# Fitting a nanobody to a PIN domain nuclease

A binder that covers both hydrophobic and charged side chains has to bury the former while compensating the latter for the water they lose. This site on the PIN domain nuclease of a Microbacterium toxin-antitoxin system posed that problem, with leucines, valines and a methionine lying among acidic and basic residues across helices and loops.

Target sequence: MTSFLLDTHVWLWMLDDNPRLRGRIRAIVQDESSDLHLSAASLWEISIKMHQGRLRLAGSTEEHLRDRLRVTRVSAVPIDASDAFAAGALPHHHADPFDRMIVTHARALKVPLLTADPRLAAYDVETVMD

Starting nanobody: QVQLVETGGGLVQAGGSLRLSCATSGFDISLYISGWYRQAPGKERELVASIGILGNTRYADSVKGRFTISRDNAKNTISLEMNSLKPDDTAVYYCNIRTFTGPRLNNWGQGTQVTVSS

Backbone model:
Amino acid sequence: MTSFLLDTHVWLWMLDDNPRLRGRIRAIVQDESSDLHLSAASLWEISIKMHQGRLRLAGSTEEHLRDRLRVTRVSAVPIDASDAFAAGALPHHHADPFDRMIVTHARALKVPLLTADPRLAAYDVETVMD
Amino acid sequence: QVQLVETGGGLVQAGGSLRLSCATSGFDISLYISGWYRQAPGKERELVASIGILGNTRYADSVKGRFTISRDNAKNTISLEMNSLKPDDTAVYYCNIRTFTGPRLNNWGQGTQVTVSS
Repeated sequence: MTSFLLDTHVWLWMLDDNPRLRGRIRAIVQDESSDLHLSAASLWEISIKMHQGRLRLAGSTEEHLRDRLRVTRVSAVPIDASDAFAAGALPHHHADPFDRMIVTHARALKVPLLTADPRLAAYDVETVMD
Repeated sequence: QVQLVETGGGLVQAGGSLRLSCATSGFDISLYISGWYRQAPGKERELVASIGILGNTRYADSVKGRFTISRDNAKNTISLEMNSLKPDDTAVYYCNIRTFTGPRLNNWGQGTQVTVSS
């Protein structure tokens, strides 16, 4: 079993079977032996966008989000104080605080990050792209 | 029990329209990708249209611009509006749900027959 962290967009693509989900990333998330994780920062970002009307999900409660994690076989990674400090200390390659926390979790778990954002490859983290 | 029941099929002339309906029960439709499939005699079942959790729709090339999939989570229904029907659209139509990894249900319903006369 190999463990991976999803960025926010990859998980949304899984939920919707988006054509952008292809190549190596698709092969990994389809493999039943893959141990898939999603940062709580991604859930926070999604919740913000839903409440702003920038992202539409069928069913918007916390319970719906937890059920979607379950049906995609994805485990949430909580944000603790050590994570918050480490995220603030990252090099200034990328300003988005959600992406900084996602990178922090991938580094803390020592797992590859599945992402389509080439800017995240600048961090000291293994990235997997299509 | 998890059930999917298709209705609304029939015989129409080429160029006509039909609206198919899929009544679902026993599960939360909002957690899944919903789809319409069809199977013509002697052919394999193929995906015709799907609607994702985010509301994004996808269509087979052969039906783009003519068919519209929709979903009503409150009524637990999936619909397919079919316009400009062609004889090649003749098939039994089925609804189902799936996740990213494939069909969620192994219990295909009886489907609803659509026959388009030339």

All structures and binding changes were predicted computationally, and none was confirmed by measurement. Each mutant was built on and compared with the parent sequence, the best design up to that point. Residues were numbered sequentially along each chain, without an antibody numbering scheme.

## 1. Ser30→Asp/Tyr32→Lys/Ile53→Tyr/Asn56→Tyr

The model said that Ser30→Asp/Tyr32→Lys/Ile53→Tyr/Asn56→Tyr greatly weakened the interface. In the parent's CDR2, Ile53 had rested against target Leu15 and Arg68, and Asn56 had hydrogen-bonded to target Asp16. Tyrosines may have crowded this region, but the new CDR1 charges could also have been responsible. The mutant could not be placed reliably on the target and was dropped.

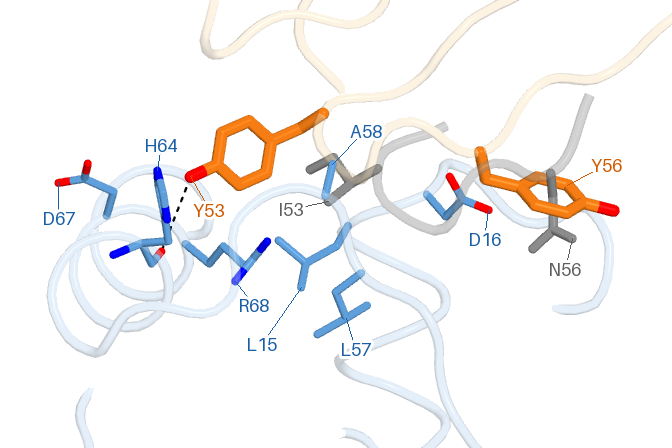
Ile53→Tyr and Asn56→Tyr, with old side chains gray, new ones orange, and target residues including Leu15, Asp16 and Arg68 blue. Throughout, dashed lines are the polar contacts of just the one model drawn; the text goes by what most predictions agree on, which may be fewer bonds.

## 2. Leu31→Val/Gly52→Tyr/Leu54→Trp/Thr99→Tyr

Leu31→Val/Gly52→Tyr/Leu54→Trp/Thr99→Tyr appeared highly detrimental to predicted binding. The binder's Gly52 had grazed target Asp16, while Leu54 had nestled among target Leu12, Asp16 and Leu57. Large rings plausibly did not fit there, though with all three CDRs changed and no dependable structure, the cause stayed open. The parent sequence was kept.

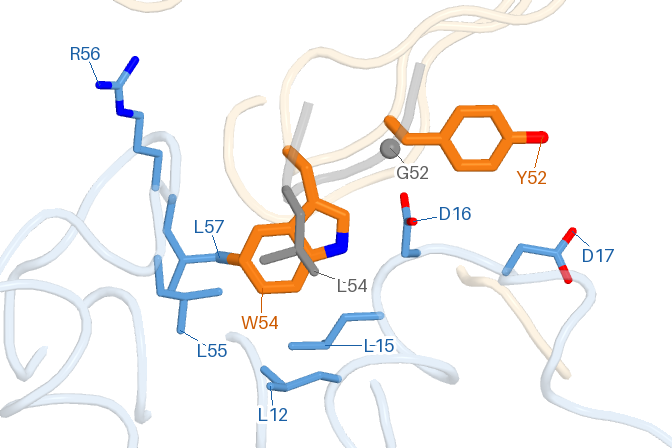
Leu54→Trp and Gly52→Tyr beside target Leu12, Leu15, Asp16 and Leu57.

## 3. Ser30→Phe/Ile33→Lys/Ile53→Leu/Phe100→Tyr

Checked in silico, Ser30→Phe/Ile33→Lys/Ile53→Leu/Phe100→Tyr looked like a major downgrade. Phe100 in CDR3 had covered a patch including target Met14, Leu21 and Val29, and Ile33 in CDR1 had touched target Asp17. Burying a hydroxyl or a charge at these positions may have been costly, but no trustworthy complex emerged to show it. None of the mutations was retained.

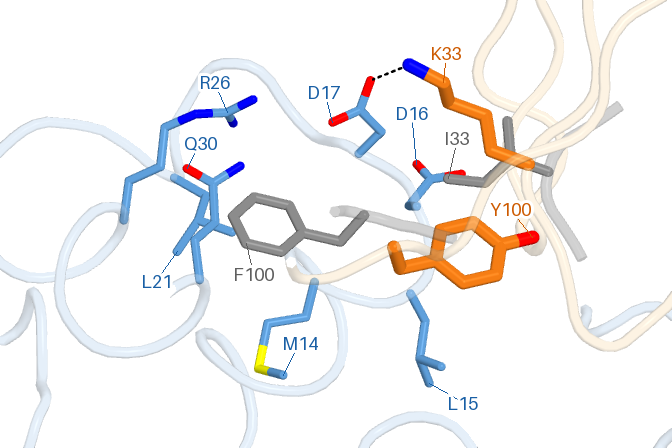
Phe100→Tyr and Ile33→Lys with target Met14, Asp17, Leu21 and Gln30.

## 4. Asp28→Glu/Ile53→Phe/Leu54→Ile/Phe100→Leu

According to the model, Asp28→Glu/Ile53→Phe/Leu54→Ile/Phe100→Leu weakened the interface severely. Asp28 in CDR1 had only brushed target His64, but the other mutations reshaped side chains lying against target Leu15, Leu12 and Met14, respectively. Although each preserved its acidic or hydrophobic character, the mutant found no convincing orientation and was discarded.

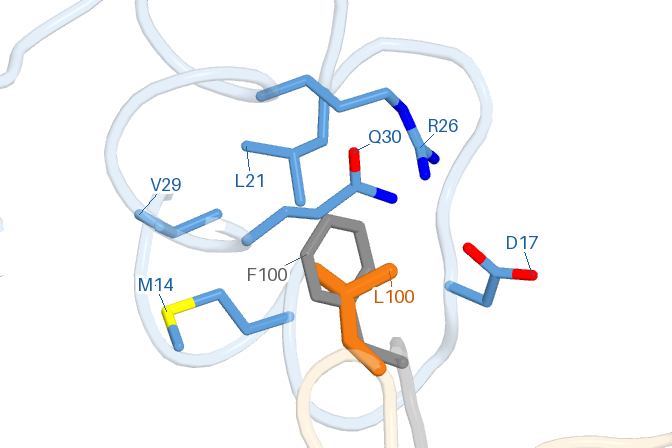
Phe100→Leu among target Met14, Leu21, Val29 and Gln30.

## 5. Leu54→Ile

Leu54→Ile alone appeared inconsequential for predicted binding. Isoleucine kept this CDR2 position's packing against target Leu12, Asp16 and Leu57 and its backbone hydrogen bond to Asp16, and it also reached target Leu55. The patch seemed to accept either isomer, making this mutation an unlikely sole cause of the previous loss. The binder retained Leu54.

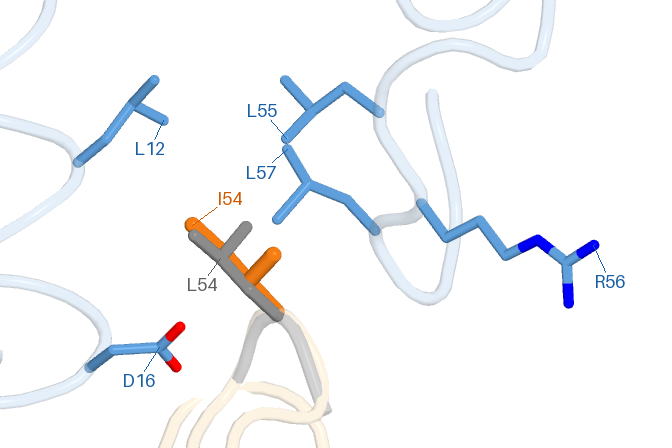
Leu54→Ile with target Leu12, Asp16, Leu55 and Leu57.

## 6. Ser30→Gly/Leu31→Phe/Gly52→Phe/Gly55→Asn

In silico, Ser30→Gly/Leu31→Phe/Gly52→Phe/Gly55→Asn looked like a steep downgrade. In CDR1, Ser30 had contacted target Ala58, and Leu31 target Asp67. Both CDR2 glycines had skimmed target Asp16, so side chains there may have obstructed a close approach. The modelled complex was too uncertain to settle this, and the parent sequence stood.

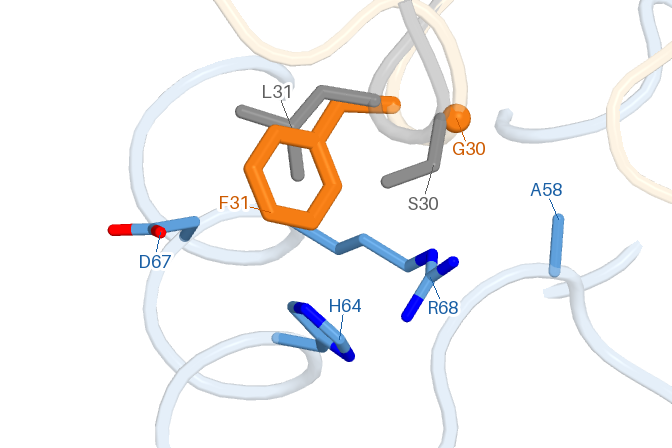
Leu31→Phe and Ser30→Gly near target Ala58, His64, Asp67 and Arg68.

## 7. Thr99→Gln

The model indicated that Thr99→Gln weakened the interface. Threonine at this CDR3 position had scarcely reached target Val71, whereas the longer glutamine hydrogen-bonded to its backbone, and binder Thr101 gained contact with target Val29. However, binder Ile53 lost its backbone hydrogen bond to target Asp16. That loss may have outweighed the gains, and Thr99 stayed.

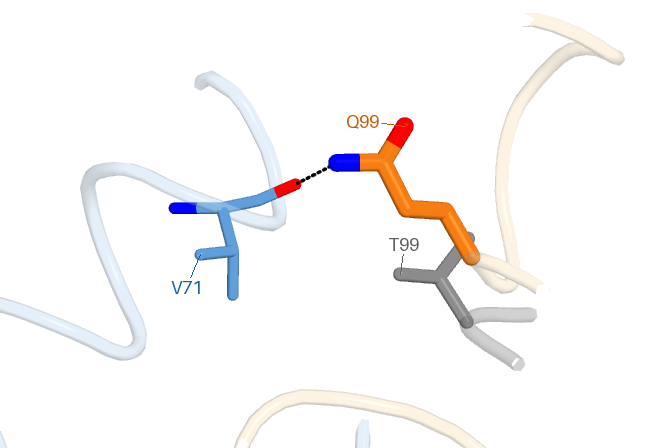
Thr99→Gln beside target Val71.

## 8. Leu54→Asn

Leu54→Asn appeared detrimental to computed binding. Asparagine still touched target Asp16 but gave up Leu12 and Leu57, and binder Asn56 lost its hydrogen bond to that aspartate. Since isoleucine had been tolerated and a similarly sized amide was not, the position probably depended on hydrophobic packing. The mutation was dropped.

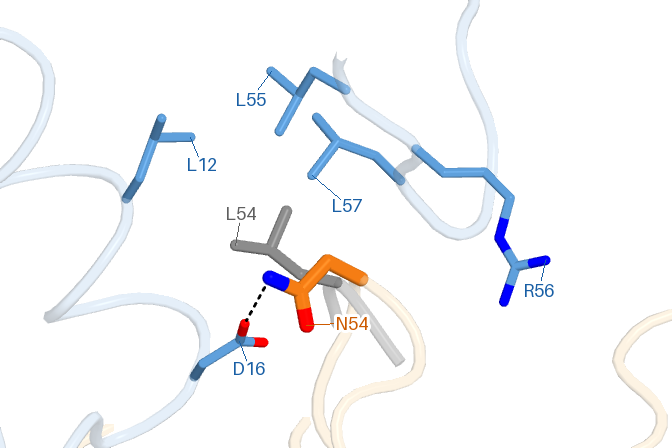
Leu54→Asn with target Leu12, Asp16 and Leu57.

## 9. Pro103→Lys

Checked computationally, Pro103→Lys looked like an upgrade. The CDR3 proline had made no lasting contact, but lysine lay against target Glu32, and binder Thr101 gained a hydrogen bond to the same glutamate. A flexible, positive side chain likely suited this acidic loop residue, and removing proline may also have let CDR3 adjust. Lys103 entered the parent sequence.

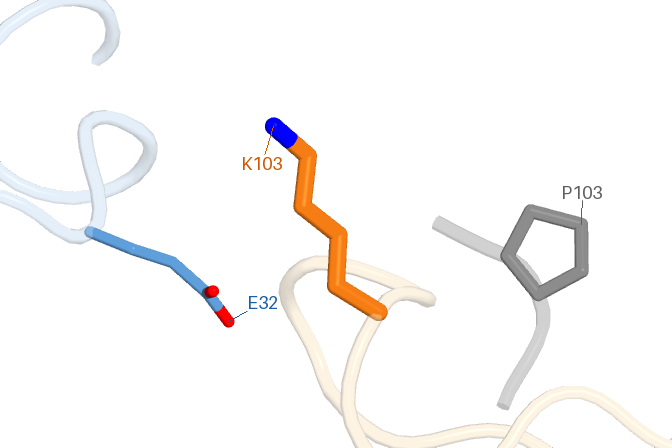
Pro103→Lys near target Glu32, with the old binder overlaid on the new pose.

## 10. Asn56→Leu

The model said that Asn56→Leu strengthened the interface. Asparagine's side-chain hydrogen bond to target Asp16 gave way to bonds from the backbone of binder Gly55 and Leu56, and the leucine lay against target Asp16 and Asn18. Binder Arg58 lost its contacts with target Asn18 and the Asp16 backbone. Consecutive backbone NH groups can cradle a carboxylate, which may explain the net gain. Leu56 was carried forward with Lys103.

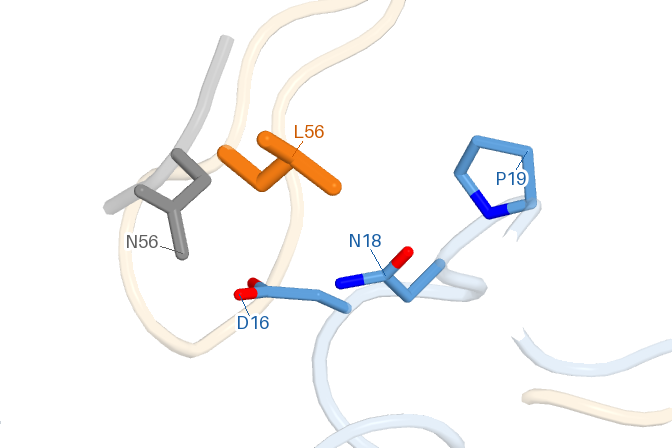
Asn56→Leu beside target Asp16, Asn18 and Pro19.

## 11. Ile53→Val/Arg58→Gln/Phe100→Ile/Arg104→Gly

Ile53→Val/Arg58→Gln/Phe100→Ile/Arg104→Gly appeared beneficial to predicted binding. In CDR2, Val53 preserved isoleucine's contacts with target Leu15, Asp16 and Arg68, while Gln58 hydrogen-bonded to the backbone of target Asp17, a residue the arginine had only grazed. In CDR3, Ile100 still covered target Met14, Asp17 and Leu21, trading the ring's packing against Val29 and Gln30 for a backbone hydrogen bond to Gln30.

Removing binder Arg104 sacrificed a salt bridge to target Glu32 but took a like charge away from target Arg73. Elsewhere, binder Leu31, Ile33 and Leu54 found new packing partners, while Leu54 left target Leu15 and Thr101 lost its bond to target Glu32. No single mutation could be credited, and all four joined the parent sequence.

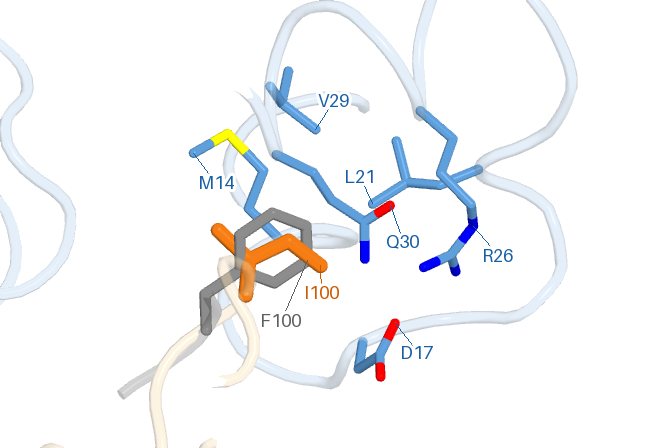
Phe100→Ile among target Met14, Asp17, Leu21 and Gln30.

## 12. Gly52→Tyr

Tested in silico, Gly52→Tyr looked like a severe downgrade. The CDR2 glycine had sat just within reach of target Leu15 and Asp16, and with tyrosine there the binder had no reliable placement. Its faint contact probably concealed a lack of room. This mutation alone might have accounted for mutant 2, and it was rejected.

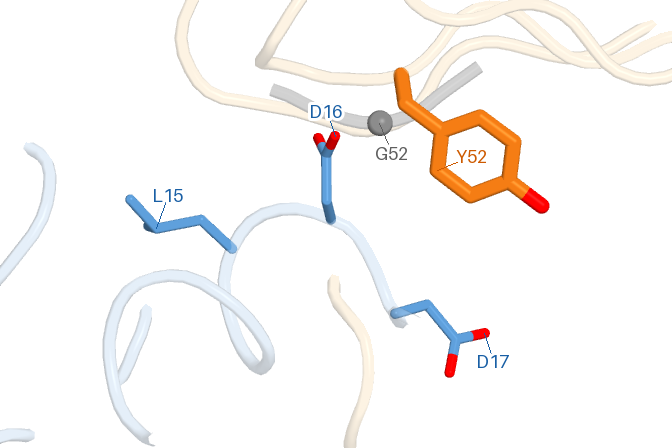
Gly52→Tyr near target Leu15, Asp16 and Asp17.

## 13. Arg98→Phe

By the model's account, Arg98→Phe left the interface about as strong as before. The CDR3 arginine had leaned on target Asp17 and formed a salt bridge with it, whereas phenylalanine hardly met it. The contacts did not explain the tie, although salt bridges often do little more than repay their desolvation cost. Arg98 remained.

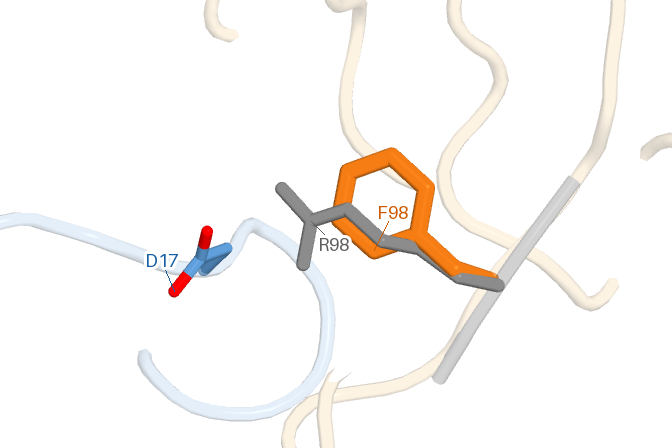
Arg98→Phe beside target Asp17.

## 14. Tyr32→Met/Leu56→Ile/Thr99→Gln/Ile100→Phe

Tyr32→Met/Leu56→Ile/Thr99→Gln/Ile100→Phe appeared strongly detrimental to modelled binding. Binder Met32 lost tyrosine's contact with target Val71, which Gln99 merely brushed, and Ile56 no longer reached target Asn18. Phe100 recovered packing against target Val29 and Gln30, but Gly55 lost its backbone bond to target Asp16, and binder Leu31 and Leu54 shed some packing. Looser seating of CDR1 and CDR2 was a plausible cause, though it could not be pinned on one mutation. The parent sequence was unchanged.

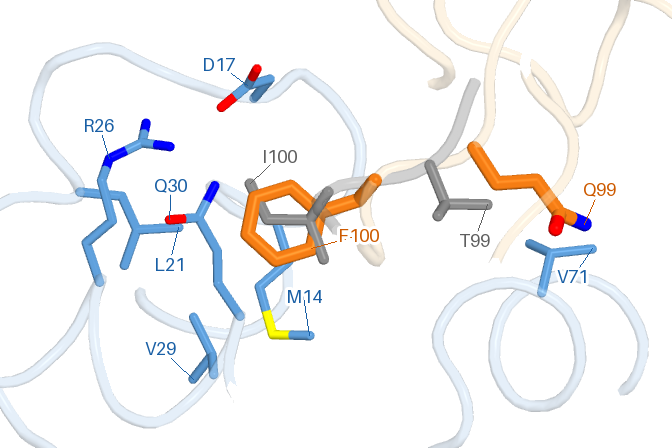
Ile100→Phe and Thr99→Gln with target Met14, Leu21, Val29, Gln30 and Val71.

## 15. Gly52→Trp

Checked in silico, Gly52→Trp looked like a large downgrade. An indole replaced glycine's hydrogen next to target Leu15 and Asp16, and no credible complex resulted. As with tyrosine, the ring probably clashed or distorted CDR2, and Gly52 was kept.

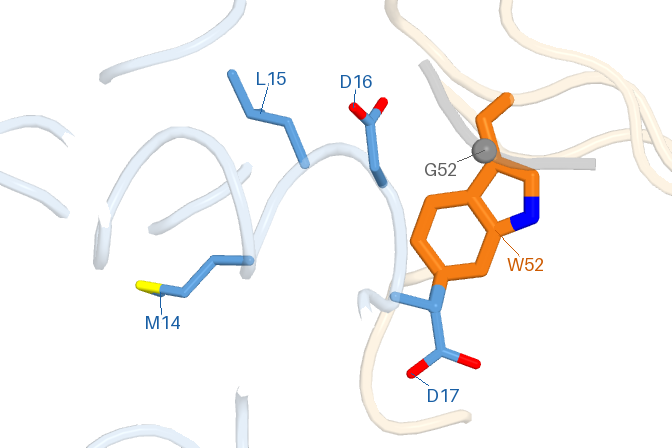
Gly52→Trp near target Met14, Leu15, Asp16 and Asp17.

## The final design and the target's preferences

The best design was mutant 11, carrying Ile53→Val/Asn56→Leu/Arg58→Gln/Phe100→Ile/Pro103→Lys/Arg104→Gly. It was predicted to bind far better than the starting nanobody, through a confidently modelled interface.

Final sequence: QVQLVETGGGLVQAGGSLRLSCATSGFDISLYISGWYRQAPGKERELVASIGVLGLTQYADSVKGRFTISRDNAKNTISLEMNSLKPDDTAVYYCNIRTITGKGLNNWGQGTQVTVSS

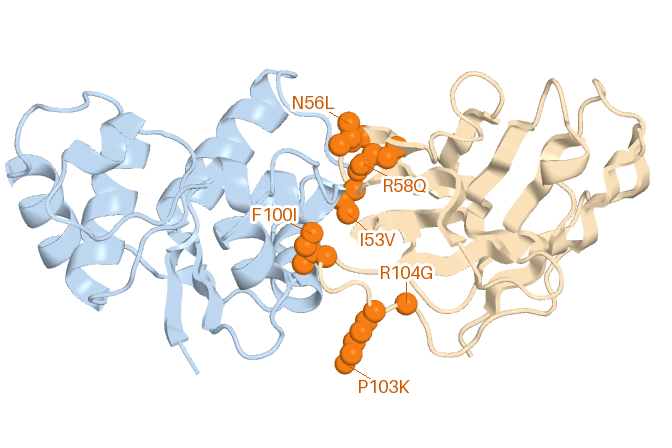
The final complex, with the target pale blue, the binder pale orange and side chains that differ from the start as orange spheres.

The predictions favored a CDR2 that held target Asp16 with the backbone of residues 53 to 55 and surrounded it with aliphatic side chains: valine or isoleucine at 53, leucine or isoleucine at 54, and leucine at 56. Gln58 added a bond to the target's Asp17 backbone. In CDR1, Leu31 and Tyr32 covered the target helix bearing Val71, while Ile33 lay along target Leu15 to Asp17.

In CDR3, the favored designs placed a hydrophobic residue at 100, isoleucine in the best, against target Met14 and Leu21. They also had lysine at 103, which ended in a salt bridge with target Glu32, whereas the salt bridge from binder Arg98 seemed replaceable.

The predictions disfavored aromatic rings in place of binder Gly52, asparagine at 54 and glutamine at 99. They also suggested caution with any new contact gained at the expense of CDR2's backbone hydrogen bonds to target Asp16.